An arginine stands out on this target: a long, positively charged side chain on a strand whose neighbors include greasy isoleucine, valine and methionine. A binder here has to get along with both characters at once. The target is a ribbon-helix-helix protein, a CopG domain-containing protein from Actinomycetes, and the binder is a nanobody, a single antibody domain that reaches its target mostly through three loops, CDR1 to CDR3.

Target sequence: MPDATRLSVNINQESAAALKEITERRGISNTEAIRRAIAIYKLIEEETANGNKIQIKDGKTVREIVMLA

Starting nanobody: QVQLQESGGGLEQAGDSLRLSCAASGLPASTHSGGWFRQAPGKEREFVAYISAGAYIAYYTNSVKGRFTISRDNAKNTVYLQMNSLKPEDTAVYYCARRRGSSVLPRPGQADYWGQGTQVTVSS

The two are predicted to dock like this:
Amino acid sequence: MPDATRLSVNINQESAAALKEITERRGISNTEAIRRAIAIYKLIEEETANGNKIQIKDGKTVREIVMLA
Amino acid sequence: QVQLQESGGGLEQAGDSLRLSCAASGLPASTHSGGWFRQAPGKEREFVAYISAGAYIAYYTNSVKGRFTISRDNAKNTVYLQMNSLKPEDTAVYYCARRRGSSVLPRPGQADYWGQGTQVTVSS
């Protein structure tokens, strides 16, 4: 079995509430939610570093997401 | 009682810049996202820009991306919209909106609080 990396972090109340909402809705653990969040964040970082844009299409409406510093 | 006060609207020429401000009272800045919608005469109110409560994420409609920048100053409980390279199609009443909670991209019916609006007019 591959070794796991242990992570211990403090998160603010807003992030904790969002994590709870996601895990309850999806029926997944905190660990699994964090793995998925890291995977999507890495995708966003790589695509934007390559000059690509992240957009949400809602029917005919398009909104662009900008990650802030 | 929550109050939102927009300021900074006016008459500008195409290519000019304008900065809108929305000062809020009666709500905690750190737990409320905020942003701007606009409505031109005879049109539906449309999303312009929005910034999350934690200021981690901003959202822009495509027609303003690269020209408009949203920001916030939580100490002043104020959300700003910097509008550069103005075009006549930016002419509208601009409404400040605030919403309790995190970064869910808002639709017009999802704001908890609205300002009274400020007119921006851009001539050729």

Residues are numbered sequentially along each chain, not by an antibody scheme. The arginine is target Arg63. In the starting model, nanobody Phe47 packed against it, while CDR2 and the residues just after it ran alongside the target strand. Backbone hydrogen bonds joined nanobody Tyr56, Ala58 and Tyr60 to target Leu68, Val66 and Glu64. Between them, Ile57 packed on target Met67 and Tyr59 on target Ile65. Nanobody Lys65 formed a salt bridge with target Glu64, and in CDR3, Arg107 formed one with target Asp58 while Ser102 rested on target Glu14.

The structures and the verdicts alike are a prediction model's reading of the interface; nothing here was measured in a lab. Each mutant was compared with the current lead and replaced it only by coming out ahead.

The first mutant paired p.Tyr56Gln in CDR2 with p.Gln110Glu in CDR3, and it came out level with the current lead in the prediction. Gln56 kept the backbone hydrogen bond to target Leu68, and residue 110 had no steady contact before or after. Because the bond at 56 runs through the backbone, the side chain was probably free to change.

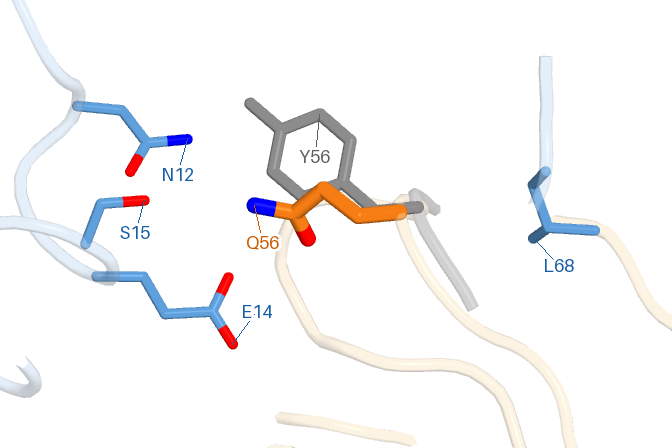
Close-up of p.Tyr56Gln near target Glu14 and Leu68, with the old side chain in gray, the new one in orange and the target's residues in blue. The close-ups each come from a single predicted structure, whose polar contacts are dashed; a bond that most other predictions lack is treated as absent in the text.

Next came p.Tyr59Arg alone, which came out far behind in the prediction. Tyr59 had packed on target Ile65; with arginine there, the model could no longer place the residue with confidence. A likely reason is charge: the mutation put a second positive side chain in the neighborhood of target Arg63.

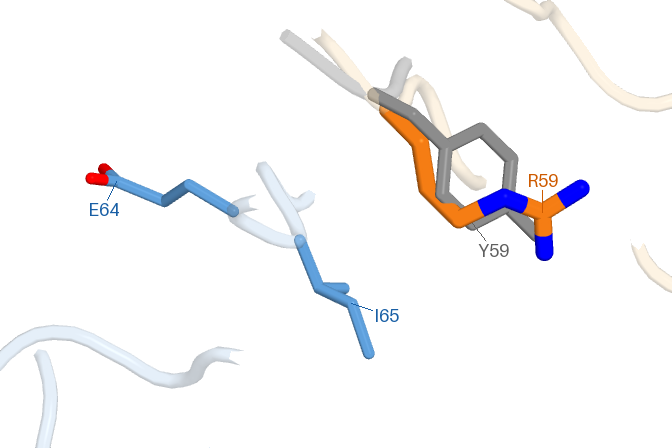
Close-up of p.Tyr59Arg beside target Glu64 and Ile65.

Another mutant combined p.Ile57Asp and p.Tyr59Asn, and it too was computed to be strongly unfavorable. Ile57 had packed on target Met67 and Tyr59 on target Ile65, and neither replacement was placed reliably. Swapping greasy surface for charged and polar groups probably cost the design here, though the pair can't be split into separate effects.

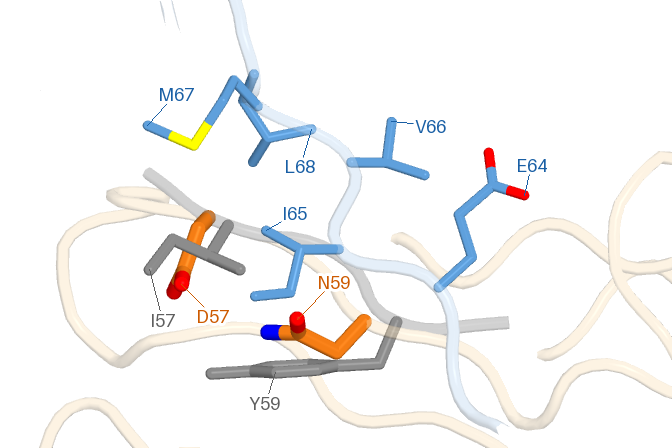
Close-up of p.Ile57Asp and p.Tyr59Asn near target Ile65 and Met67.

Two lysines went into CDR2 together, p.Ala53Lys and p.Ile57Lys, and the mutant badly underperformed the current lead in silico. Ala53 had only grazed target Glu14, whereas Ile57 had packed on target Met67. Neither lysine gained a dependable position. A charged group facing methionine is a plausible culprit, but this mutant alone couldn't show which lysine did the harm.

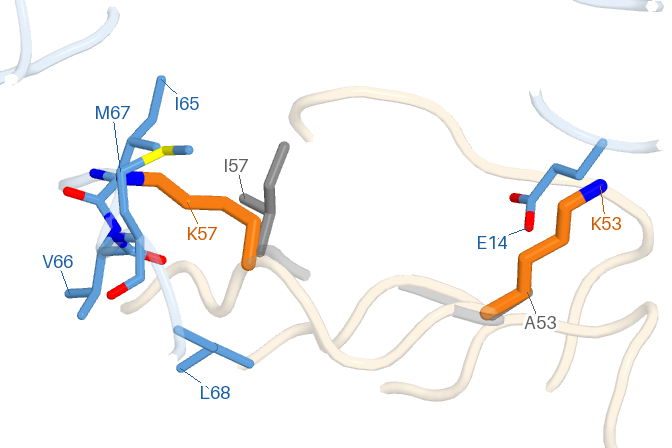
Close-up of p.Ile57Lys and p.Ala53Lys, laid onto the earlier design's pose, near target Glu14 and Met67.

A gentler-looking mutant joined p.Tyr59Phe to p.Leu105Phe in CDR3, and it came out behind in the prediction. Phenylalanine keeps tyrosine's ring and loses only its hydroxyl, yet the model was unsure where Phe59 belonged. Leu105 had made only light contact with target Ile56 and Arg63, and its replacement was no better defined. The contacts don't explain the drop.

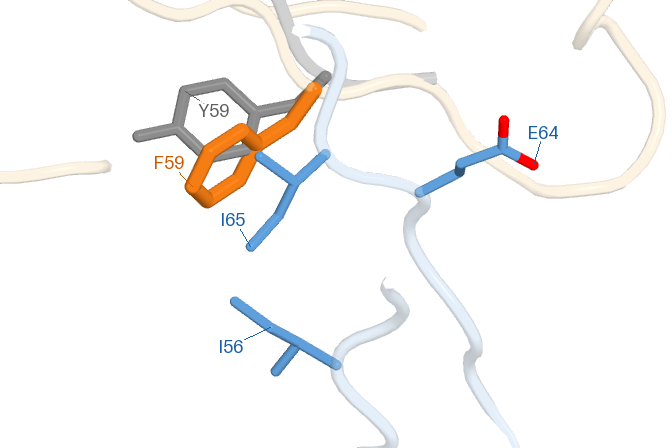
Close-up of p.Tyr59Phe near target Ile56, Glu64 and Ile65.

With p.Gly54Gln and p.Ala58Ile, the design again underperformed in silico. Gly54 had brushed target Glu14. Ala58 did more, packing on target Leu68 while its backbone bonded to target Val66, and the model lost confidence in both positions. The bulk of isoleucine may have been too much beside the paired strand, though p.Gly54Gln could have contributed.

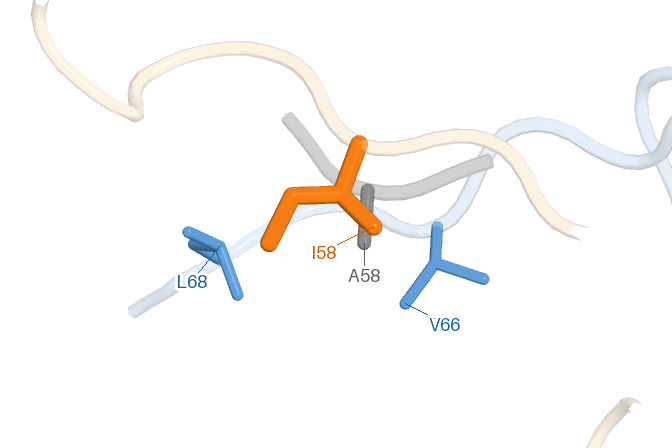
Close-up of p.Ala58Ile near target Val66 and Leu68.

The CDR3 pair p.Leu105Phe and p.Pro106Ser broke even with the current lead in the prediction. Phe105 lost its predecessor's light touch on target Ile56 and Arg63, while Ser106 packed on Arg63 where Pro106 had only skimmed it. Ser102 moved its packing from target Glu14 to Ala18. These small trades may have balanced out. Since p.Leu105Phe was tolerated here, suspicion for the earlier loss shifts toward p.Tyr59Phe, without proving it.

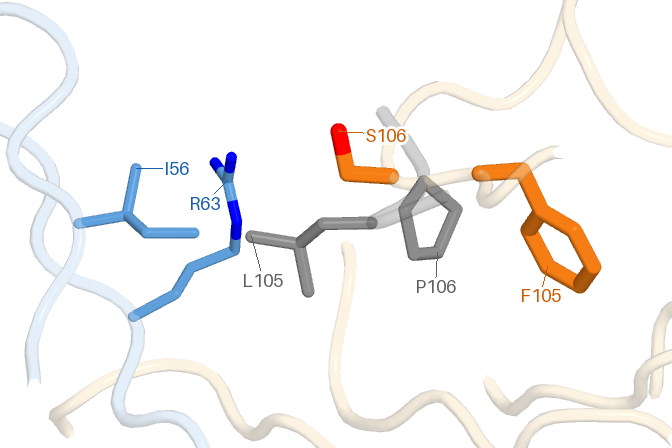
Close-up of p.Pro106Ser and p.Leu105Phe near target Ile56 and Arg63.

Position 58 changed again in a mutant carrying p.Ala58Gln and p.Pro106Phe, which came out far behind in the prediction. Neither new side chain was placed with confidence, and the model's support for the contacts of Ala58 with target Val66 and Leu68 went with them. Glutamine is larger than alanine, as isoleucine is, so size is again a reasonable suspect, but p.Pro106Phe also added bulk.

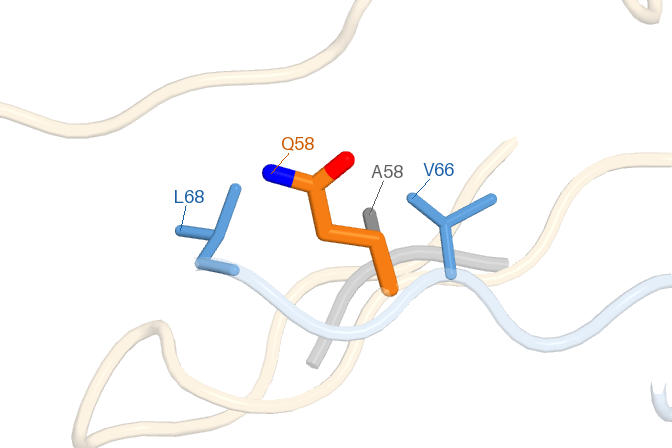
Close-up of p.Ala58Gln near target Val66 and Leu68.

The mutant with p.His32Tyr in CDR1 and p.Tyr56Glu in CDR2 scarcely differed from the current lead in silico. Residue 32 had no steady target contact either way, and Glu56 preserved the backbone bond to target Leu68. As with glutamine, the side chain at 56 seemed to matter little while the backbone stayed paired.

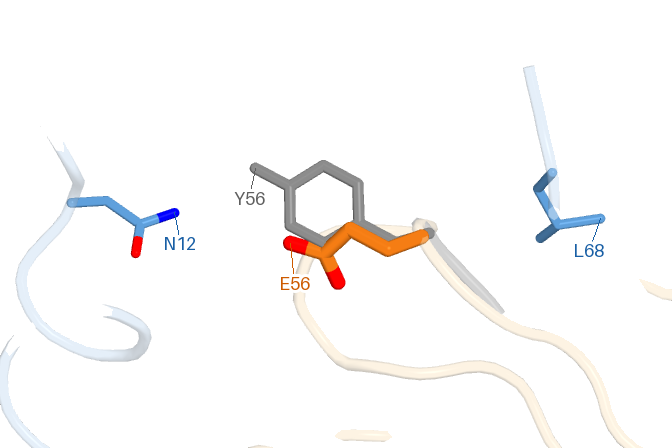
Close-up of p.Tyr56Glu near target Asn12 and Leu68.

Then p.Ile57Lys was tried by itself, and it was computed to be very unfavorable. This isolated the mutation: losing Ile57 was enough for a large drop without any change at 53. The confident packing on target Met67 disappeared, most likely because a charged lysine is a poor partner for a greasy side chain.

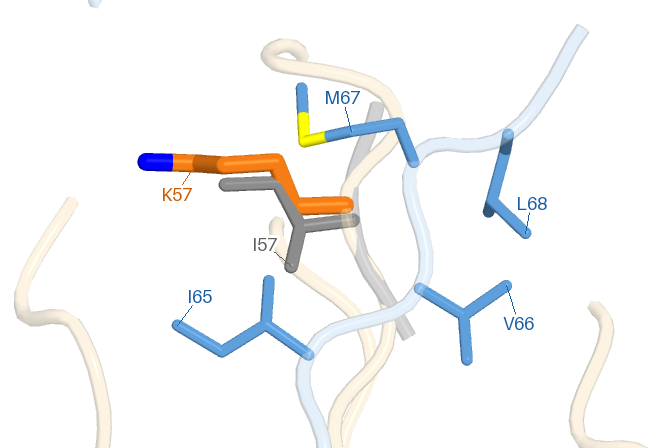
Close-up of p.Ile57Lys near target Val66 and Met67.

The mutant with p.Ala55Lys in CDR2 and p.Ser102Glu in CDR3 came out ahead in the prediction and became the current lead. Lys55 merely touched target Leu68, as Ala55 had, and Glu102 still packed on target Glu14. Elsewhere, nanobody Thr31 now packed on Glu14 and Tyr59 reached target Arg63. Those added contacts may have helped, but two acidic residues side by side are not an obvious benefit, and the gain can't be assigned to either mutation.

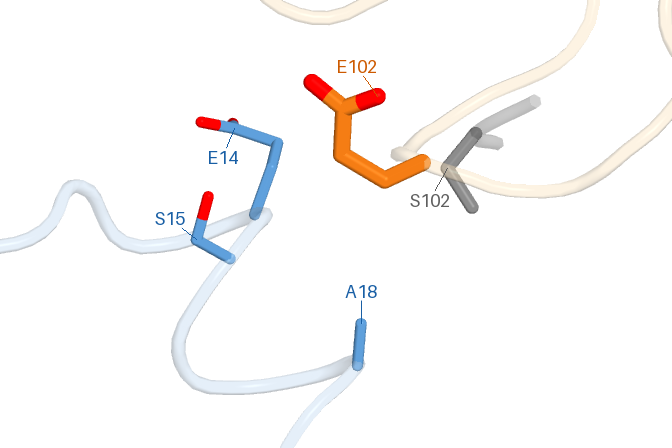
Close-up of p.Ser102Glu near target Glu14, Ser15 and Ala18.

On this new background, p.Tyr59Arg returned with p.Arg107Lys, and the mutant fell far behind in the prediction. Tyr59 had been packing on target Arg63 and Ile65, and Arg107 had held a salt bridge with target Asp58; neither replacement was modelled confidently. Arginine at 59 had already failed alone, probably through like charge, so this says little about lysine at 107.

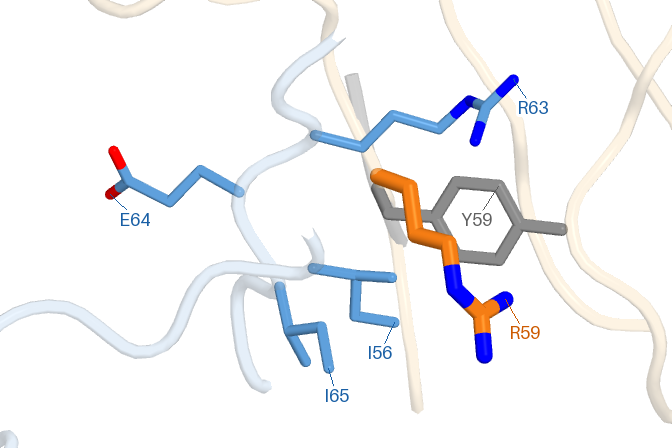
Close-up of p.Tyr59Arg near target Arg63 and Ile65.

The same p.Tyr59Arg, now with p.Ile51Thr, also underperformed by a wide margin in silico. Ile51 had packed on target Leu68, and threonine offers less greasy surface. Still, the arginine near target Arg63 is the likelier main cause, leaving the effect at 51 unresolved.

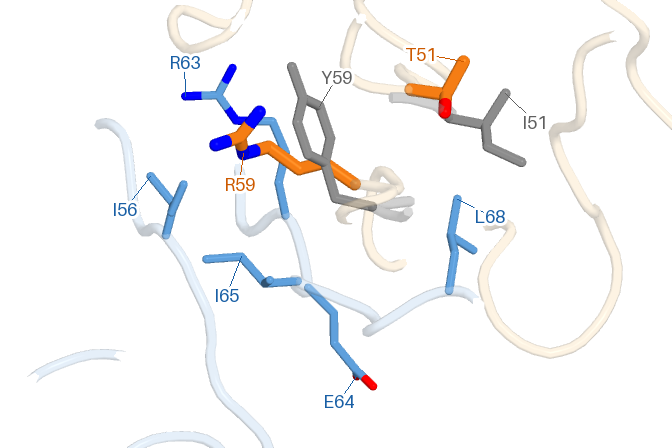
Close-up of p.Tyr59Arg and p.Ile51Thr near target Arg63, Ile65 and Leu68.

Two mutations near target Glu14, p.Thr31Val in CDR1 and p.Gly101Ser in CDR3, were together computed to be unfavorable. Val31 lost the packing that Thr31 had on Glu14, and Ser101 lost a faint touch there. Pro106 also let go of target Arg63, while Tyr59 gained packing on target Ile56. Valine's lack of a polar group may suit an acidic neighbor poorly, but the two mutations remain entangled.

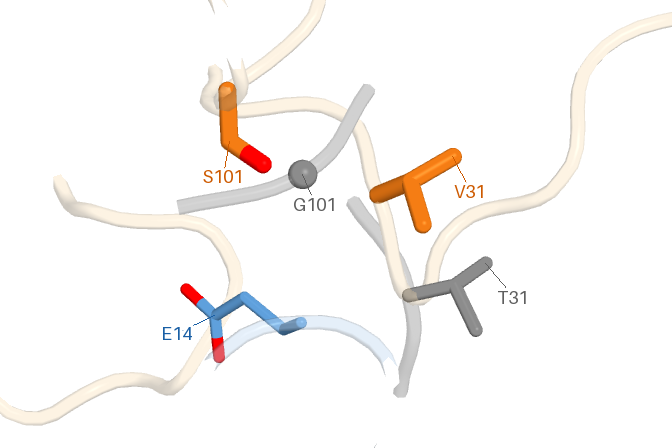
Close-up of p.Thr31Val and p.Gly101Ser near target Glu14.

A mutant with p.Lys55Ser and p.Glu102Asp came out behind in the prediction. Ser55 kept the same slight contact with target Leu68, whereas Asp102 only grazed target Glu14, where Glu102 had packed. Aspartate is the shorter acid, which may explain the weaker contact, though losing Lys55 could also have counted.

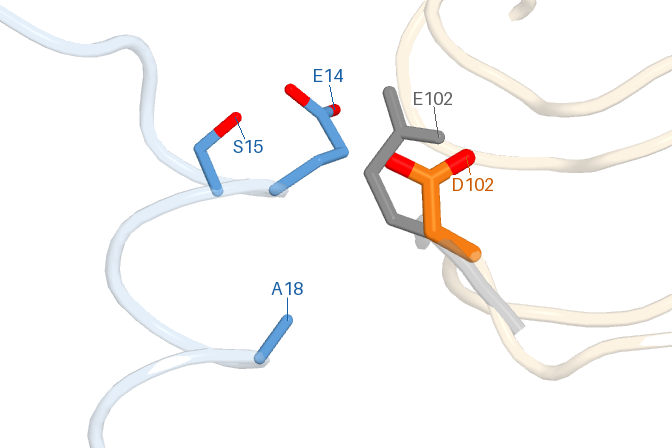
Close-up of p.Glu102Asp near target Glu14, Ser15 and Ala18.

Position 59 then received an acid, p.Tyr59Glu, with nothing else changed, and the mutant came out far ahead in the prediction, becoming the current lead. Glu59 kept the packing on target Ile65 and exchanged tyrosine's packing on target Arg63 for a salt bridge. Opposite charges probably account for much of the gain. One blemish appeared: nanobody Arg107 now sat close to Arg63, positive beside positive.

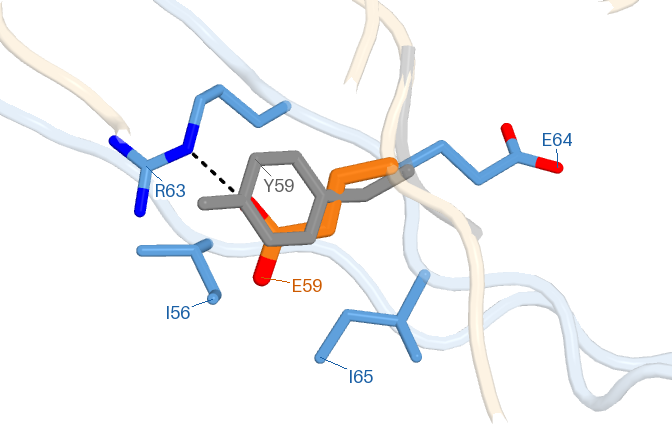
Close-up of p.Tyr59Glu near target Arg63 and Ile65.

Next, p.Tyr56Thr and p.Ala58Lys were combined, and the mutant lagged far behind in silico. The model was no longer sure of either residue, both of which had supplied backbone bonds, to target Leu68 and Val66. Lysine, like isoleucine and glutamine before it, is much larger than alanine, so crowding at 58 is a fair guess, with threonine's share unknown.

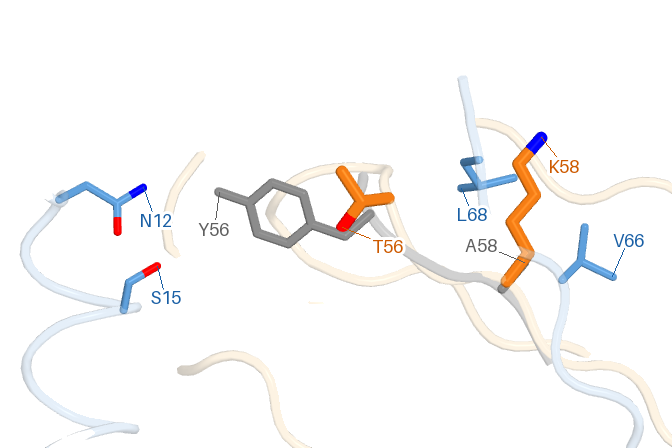
Close-up of p.Tyr56Thr and p.Ala58Lys, laid onto the earlier design's pose, near target Val66 and Leu68.

Two glycines followed, p.Ser30Gly in CDR1 and p.Pro106Gly in CDR3, and this mutant outperformed the current lead in silico and took its place. Gly30 lightly touched target Glu14. Gly106 gave up proline's packing on target Arg63, but Arg107 now packed on target Asp58 and was no longer flagged beside Arg63. That better match of charges may have helped, though neither glycine can claim the credit alone.

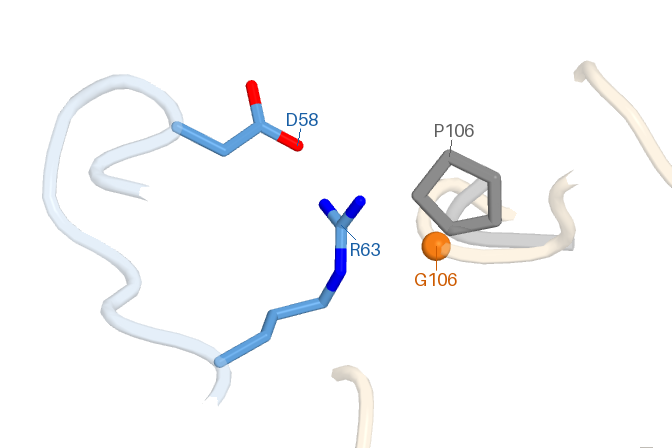
Close-up of p.Pro106Gly near target Asp58 and Arg63.

Finally, p.Thr31Met was tested alone and came out even with the current lead in the prediction, so the lead kept Thr31. Met31 still packed on target Glu14 and added a hydrogen bond to it through its own backbone. Why that extra bond brought no advantage isn't clear from the contacts.

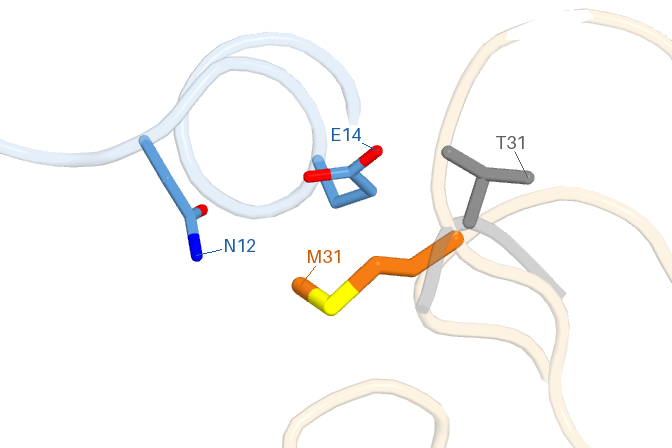
Close-up of p.Thr31Met near target Asn12 and Glu14.

The overall best was therefore the double-glycine mutant, carrying p.Ser30Gly, p.Ala55Lys, p.Tyr59Glu, p.Ser102Glu and p.Pro106Gly. It was predicted to be far better than the starting nanobody, with a confidently modelled interface.

Best design: QVQLQESGGGLEQAGDSLRLSCAASGLPAGTHSGGWFRQAPGKEREFVAYISAGKYIAEYTNSVKGRFTISRDNAKNTVYLQMNSLKPEDTAVYYCARRRGESVLGRPGQADYWGQGTQVTVSS

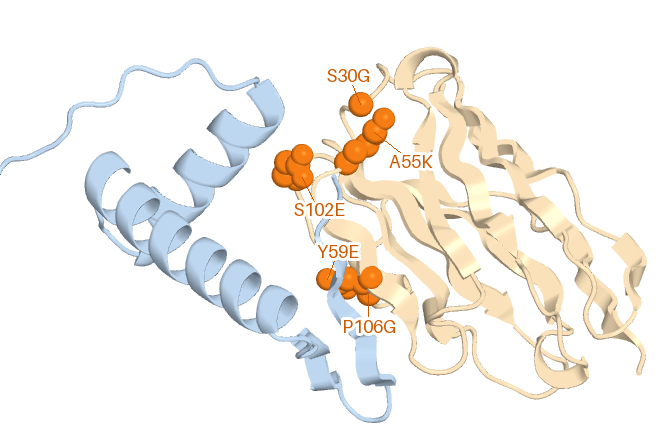
The whole complex, with the target in pale blue, the nanobody in pale orange and the side chains that differ from the start as orange spheres.

What this target wants, according to the predictions, is a well-paired CDR2 strand with the right side chains along it. They favor an acid at 59, where glutamate can meet target Arg63 and still pack on Ile65; arginine there should be avoided. They favor a greasy residue at 57, against Met67, and disfavor lysine. At 58, small alanine looks safest: isoleucine, glutamine and lysine all fell behind, though always with a second mutation. Position 56 seems to serve through its backbone, tolerating glutamine and glutamate, while threonine remains uncertain.

Around target Glu14, threonine or methionine at 31 looks acceptable, and glutamate at 102 looks preferable to aspartate, but only from paired mutations. Arg107 is worth keeping for its opposite charge to Asp58, although lysine there never had a fair test. Glycine at 106 came with a gain that it shares with p.Ser30Gly. The simplest summary is to preserve the backbone pairing, keep greasy contacts greasy, and answer Arg63 with a negative charge.